Interviewer: How does an antibody grip a surface where aromatic and aliphatic side chains sit among exposed glutamates? That is the problem posed by this site on a bacterial VOC domain-containing protein.

The target sequence is: MAKVIGLGGIFFKSDDPQRLAQWYKTYLQVPVENWGGAAFYLNNLMPMAATGYSVWTPMGRDTDYLHPSSKEFMFNLIVDDLNEALSQVAEGGAELLAETEDSEFGRFGWFIDPDGNKVELWQPSTQT

The starting Fv, each chain numbered sequentially, is: VH: EVKLVESGGGLVQPGGSRKLSCAASGFIFRRYSMAWVRQAPGKGPEWVAFINFGSDEIYYADTVTGRFTISRENAKNTLYLEMSSLRSEDTAMYYCARILQLLFVPIALGYWGQGTSVTVSS VL: DVVMTQTPLSLPVSLGDQASISCRSSQSVEDSQGESYLHWYLQKPGQSPKLLIYKASNRFSGVPDRFSGSGSGTDFTLKISRVEAEDLGVYFCSQTLQYPWTFGGGTKLEIK

Designer: Every structure here is modelled, and computation alone decides whether binding rises, falls or holds.

Interviewer: What is the expected outcome of heavy Gly54 to Asp, in CDR-H2?

Designer: Likely comparable to the start, which remains the baseline. Glycine makes no steady contact. Aspartate hydrogen-bonds to target Thr63 but approaches target Asp64, so repulsion may cancel the gain.

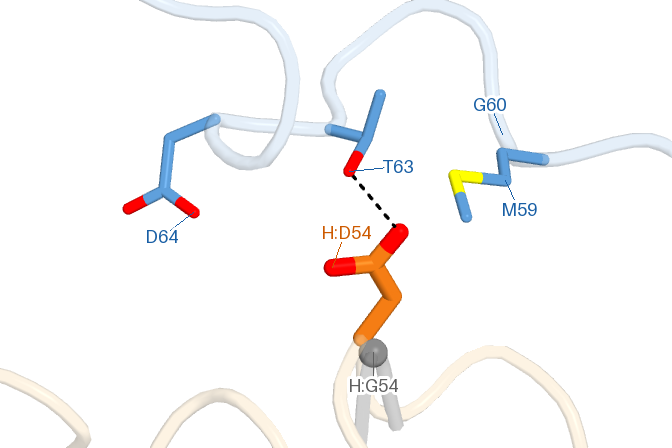
Heavy Gly54 to Asp near target Thr63 and Asp64, with the old side chain gray, the new orange and target residues blue. These views use one predicted model apiece and draw its polar contacts as dashes; the text counts only contacts that most of the models share.

Interviewer: What is your verdict on heavy Leu103 to Tyr, in CDR-H3?

Designer: Very unfavourable; predicted binding drops sharply. Leucine nestles against target Val55, Phe108 and Trp122, whereas the mutant cannot be placed reliably. That hydrophobic pocket may not suit a large, hydroxyl-tipped ring.

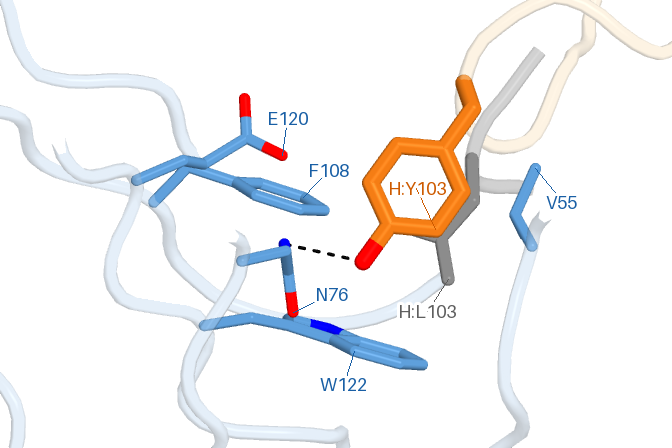
Heavy Leu103 to Tyr near target Val55, Phe108 and Trp122.

Interviewer: Is a mutant with heavy Arg30 to Lys, Arg31 to Ile and Leu102 to His stronger or weaker?

Designer: About on par in the predictions, so the baseline stays. The CDR-H1 arginines' salt bridges to target Glu99 and Glu120 disappear, while histidine keeps leucine's neighbours and hydrogen-bonds to target Thr51 and Tyr53. Losses and gains may balance.

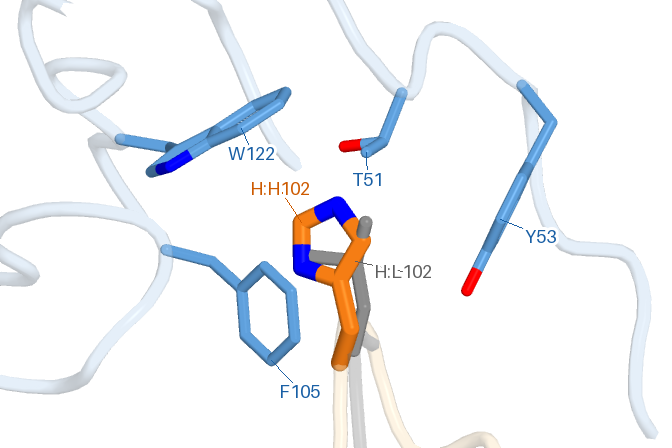
Heavy Leu102 to His near target Thr51, Tyr53, Phe105 and Trp122.

Interviewer: Does heavy Phe104 to Leu at least match the baseline?

Designer: It is predicted to surpass it, and becomes the baseline. Phenylalanine lies against target Met59 and Tyr65; leucine keeps only Tyr65. The smaller side chain may fit more comfortably, though the contacts alone don't explain the gain.

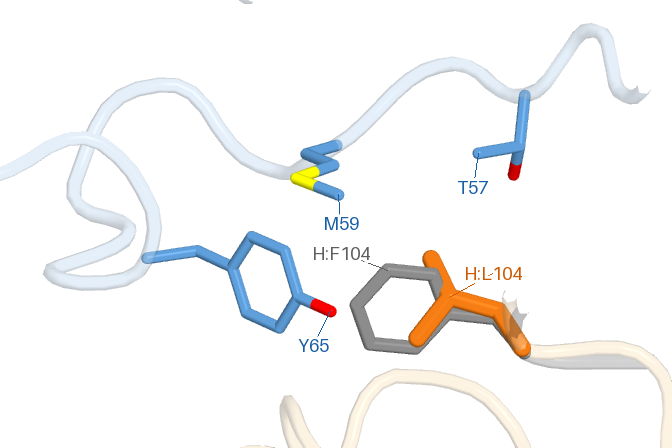
Heavy Phe104 to Leu near target Met59 and Tyr65.

Interviewer: Is binding worse or better with heavy Ile28 to Leu plus Gly54 to Asp?

Designer: Better, as modelled, and both carry forward. Leucine keeps target Glu99 and Trp110 and adds Glu101, including a backbone hydrogen bond. Aspartate again bonds to target Thr63, while heavy Arg30 switches from target Glu99 to Asp64, perhaps easing the repulsion. Neither mutation can take sole credit.

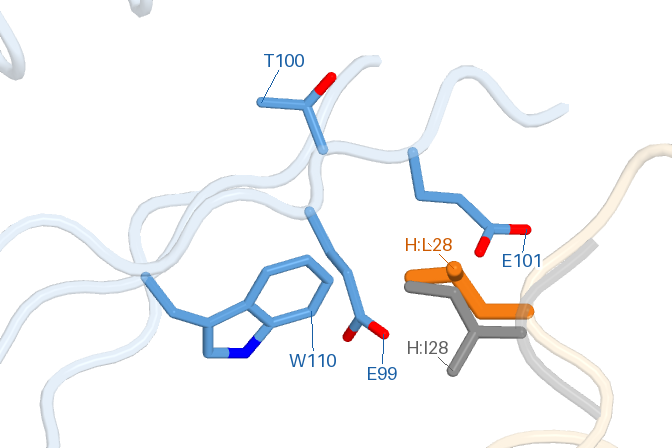
Heavy Ile28 to Leu near target Glu99, Glu101 and Trp110.

Interviewer: What do you expect from heavy Arg31 to Ile alone?

Designer: Likely improved, giving a new baseline. Arginine's salt bridge to target Glu120 and hydrogen bond to Tyr65 go; isoleucine rests against target Tyr65, Glu101 and Trp110. Between those rings, a hydrophobic group probably serves better than a charge that must shed water. Heavy Arg30 also returns to target Glu99.

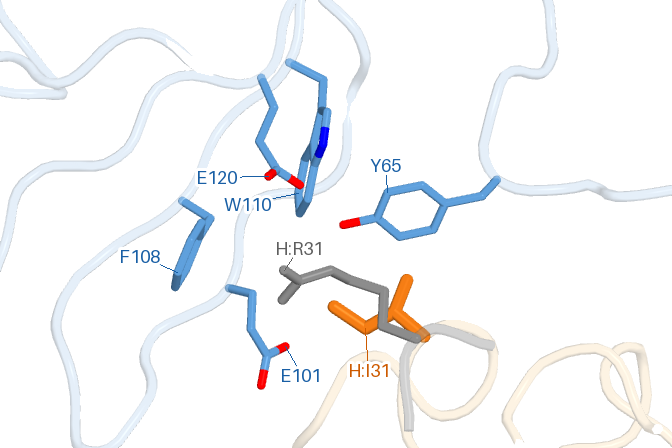
Heavy Arg31 to Ile near target Tyr65, Glu101, Trp110 and Glu120.

Interviewer: How do you judge heavy Asp54 to Thr?

Designer: Very unfavourable; expected binding falls steeply. Threonine loses the hydrogen bond to target Thr63 and only grazes it. Glycine managed without that bond earlier, so threonine's branching may also strain the loop.

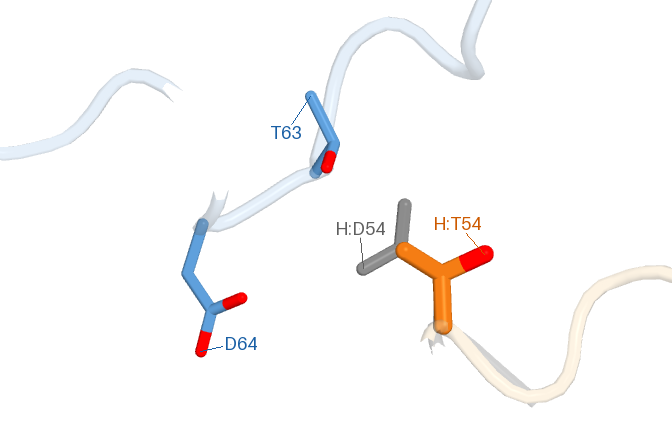
Heavy Asp54 to Thr near target Thr63 and Asp64.

Interviewer: Stronger or weaker with heavy Phe27 to Met, Asp56 to Asn and Leu103 to Tyr?

Designer: Much weaker, by prediction. The first two positions hardly reach the target before or after. Tyrosine trades target Tyr53 for Asn76 and Phe108, and is the likeliest cause, given its result alone.

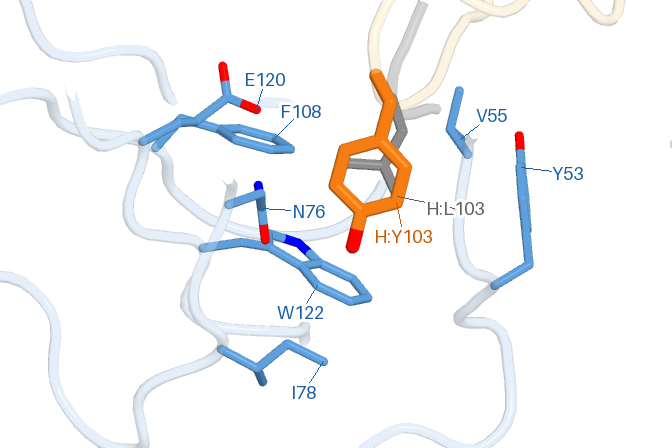
Heavy Leu103 to Tyr near target Tyr53, Asn76, Phe108 and Trp122.

Interviewer: Does heavy Leu103 to Tyr with light Phe60 to Leu hold the baseline's level?

Designer: No, it is predicted to fall far short. Light Leu60 still contacts target Glu104. Tyrosine gains a hydrogen bond to target Tyr53's backbone, but heavy Leu102 loses its bond to Tyr53 and heavy Tyr111 leaves target Glu104. The ring may be displacing its loop.

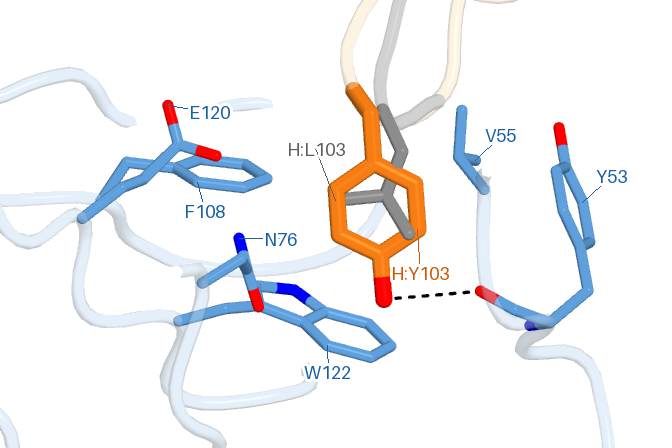
Heavy Leu103 to Tyr near target Tyr53, Val55, Asn76 and Trp122.

Interviewer: Worse or better with heavy Gln101 to Leu, Leu102 to Phe and Val105 to Ile?

Designer: Far worse in the model. Position 101 stays marginal. Phenylalanine adds target Thr51 but loses the backbone bond to Tyr53, and isoleucine shifts from target Tyr53 to Val55. Heavy Leu103 also leaves Tyr53, suggesting that the combined bulk unseats CDR-H3.

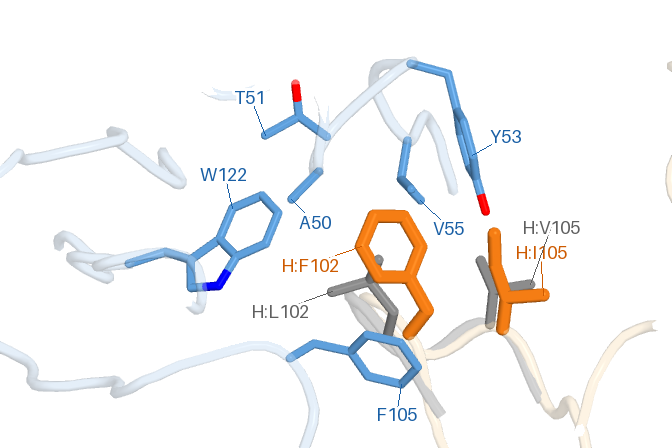
Heavy Leu102 to Phe and Val105 to Ile near target Thr51, Tyr53 and Val55.

Interviewer: What is the forecast for heavy Tyr111 to Val?

Designer: Likely comparable, so tyrosine stays. Valine gives up both the hydrogen bond and the packing with target Glu104. Those contacts seem dispensable, perhaps because water can replace them.

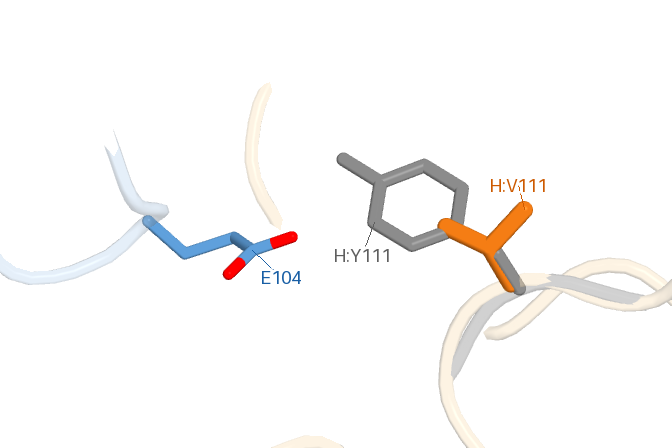
Heavy Tyr111 to Val near target Glu104.

Interviewer: Your verdict on heavy Arg30 to Lys, heavy Ala108 to Gly and light Glu35 to Gln?

Designer: Favourable; predicted binding rises, and all three join the baseline. Lysine preserves the salt bridge to target Glu99, and the other positions make no steady contact either way. Removing a negative charge might suit this acidic site, but the contacts offer no explanation.

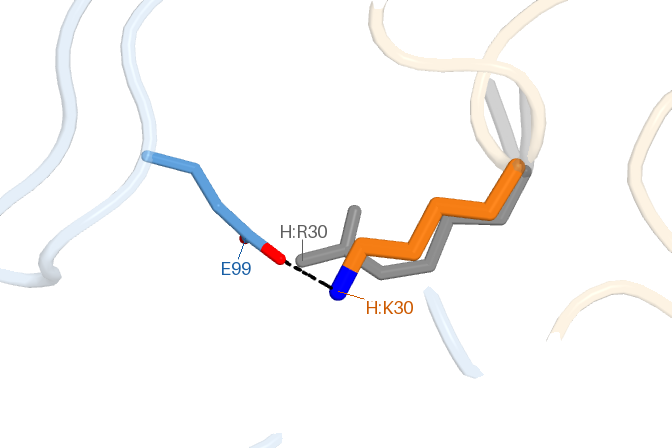
Heavy Arg30 to Lys near target Glu99.

Interviewer: Does heavy Tyr32 to His bind more strongly or more weakly?

Designer: More weakly, as computed. Both side chains hydrogen-bond to target Glu101, but only tyrosine also packs against it, so the larger ring's coverage probably matters.

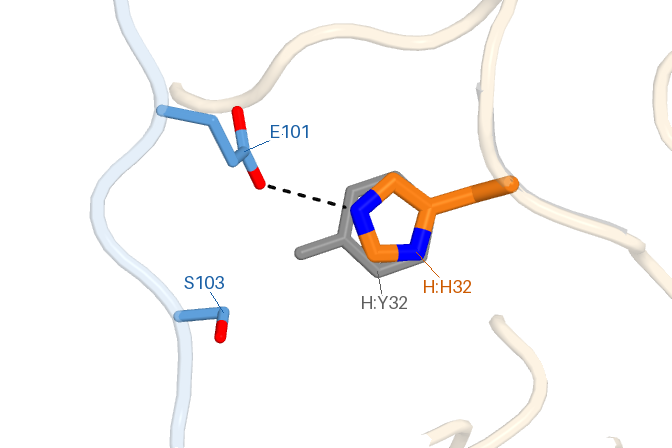
Heavy Tyr32 to His near target Glu101 and Ser103.

Interviewer: Do heavy Leu103 to Met, Leu104 to Asn and Tyr111 to Leu together clear the baseline's bar?

Designer: No, they are expected to fall short. Methionine gains target Asn76 but loses Tyr53 and Trp122. Asparagine leaves target Tyr65 to hydrogen-bond with Thr57, and leucine drops the bond to target Glu104. Since valine was tolerated at heavy 111, I suspect the lost aromatic contacts.

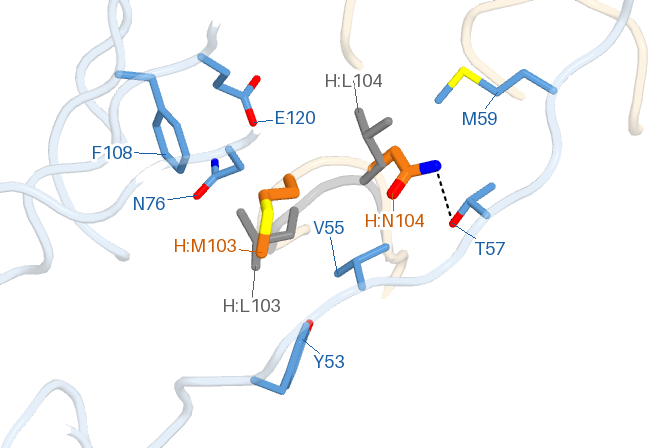
Heavy Leu103 to Met and Leu104 to Asn near target Val55, Thr57 and Phe108.

Interviewer: Is heavy Phe53 to Tyr, in CDR-H2, worse or better?

Designer: Neither; predicted binding is about unchanged, and phenylalanine stays. The ring keeps target Met59 and loses Tyr65, apparently at little cost.

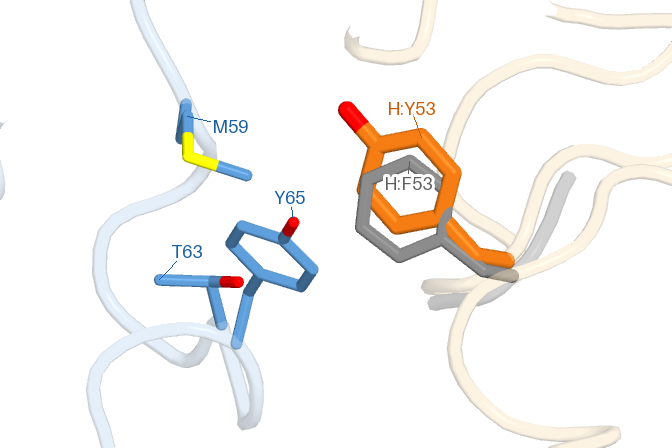
Heavy Phe53 to Tyr near target Met59 and Tyr65.

Interviewer: What outcome do you expect from heavy Phe53 to Trp, heavy Val105 to Phe and light Phe60 to Asn?

Designer: Likely severely impaired. All three fade to glancing contact: tryptophan with target Met59, phenylalanine with target Tyr53 and Val55, and asparagine with target Glu104. Heavy Leu103 also loses target Tyr53 and Phe108. The larger rings may prop the interface open, though the effects cannot be separated.

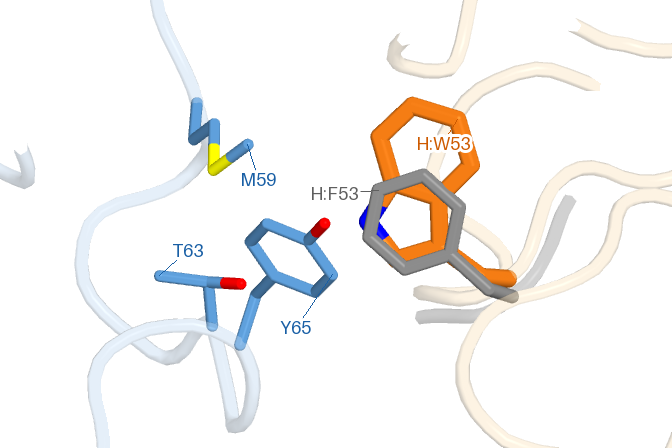
Heavy Phe53 to Trp near target Met59, Thr63 and Tyr65.

Interviewer: How do you rate heavy Leu100 to Phe with Leu102 to Gly?

Designer: Very unfavourable; modelled binding drops a long way. Phenylalanine retains target Glu104 and Phe105. Glycine keeps the backbone bond to target Tyr53 but has no side chain to lay against Tyr53, Phe105 and Trp122. That gap is a plausible cause, although neither mutation appears alone.

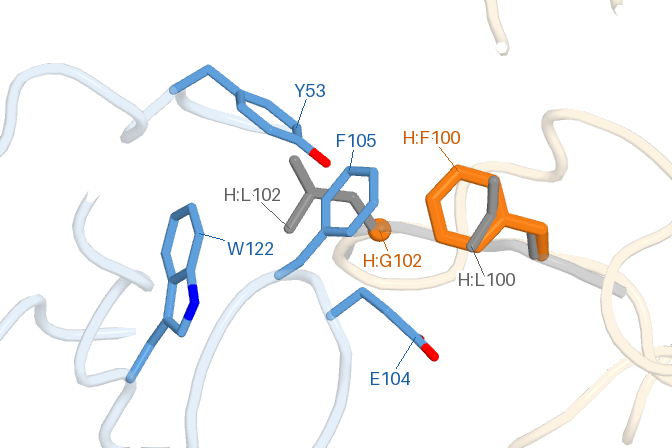
Heavy Leu102 to Gly and Leu100 to Phe near target Tyr53, Glu104, Phe105 and Trp122.

Interviewer: Which design comes out best overall?

Designer: The one carrying heavy Leu28, Lys30, Ile31, Asp54, Leu104 and Gly108, with light Gln35. It is predicted to bind far better than the start, with a confidently modelled interface.

Its sequence is: VH: EVKLVESGGGLVQPGGSRKLSCAASGFLFKIYSMAWVRQAPGKGPEWVAFINFDSDEIYYADTVTGRFTISRENAKNTLYLEMSSLRSEDTAMYYCARILQLLLVPIGLGYWGQGTSVTVSS VL: DVVMTQTPLSLPVSLGDQASISCRSSQSVEDSQGQSYLHWYLQKPGQSPKLLIYKASNRFSGVPDRFSGSGSGTDFTLKISRVEAEDLGVYFCSQTLQYPWTFGGGTKLEIK

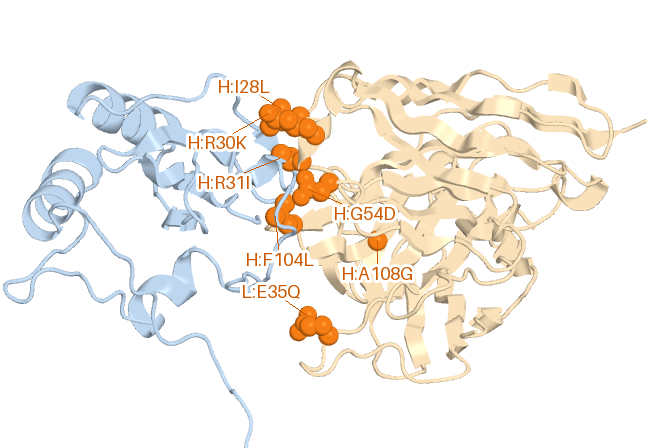
The final complex, with the target pale blue, the binder pale orange and side chains that differ from the start as orange spheres.

Interviewer: So what does this target want from a binder?

Designer: The predictions favor medium-sized hydrophobic side chains against its aromatic patches. Heavy Leu100, Leu102, Leu103 and Val105 cover the patch around target Tyr53, Val55, Phe105, Phe108 and Trp122. Heavy Ile31 and Leu104 meet target Tyr65, and heavy Leu28 and Ile31 meet target Trp110. Heavy 53 accepts phenylalanine or tyrosine.

Among polar contacts, they favor heavy Tyr32 on target Glu101 and heavy Asp54 on target Thr63. Heavy Lys30 and Arg98 pair with target Glu99 and Glu104, while heavy Tyr111 looks optional.

They argue against tyrosine at heavy 103, threonine at 54 and histidine at 32 and, less certainly, against crowding CDR-H3 or removing the side chain at heavy 102.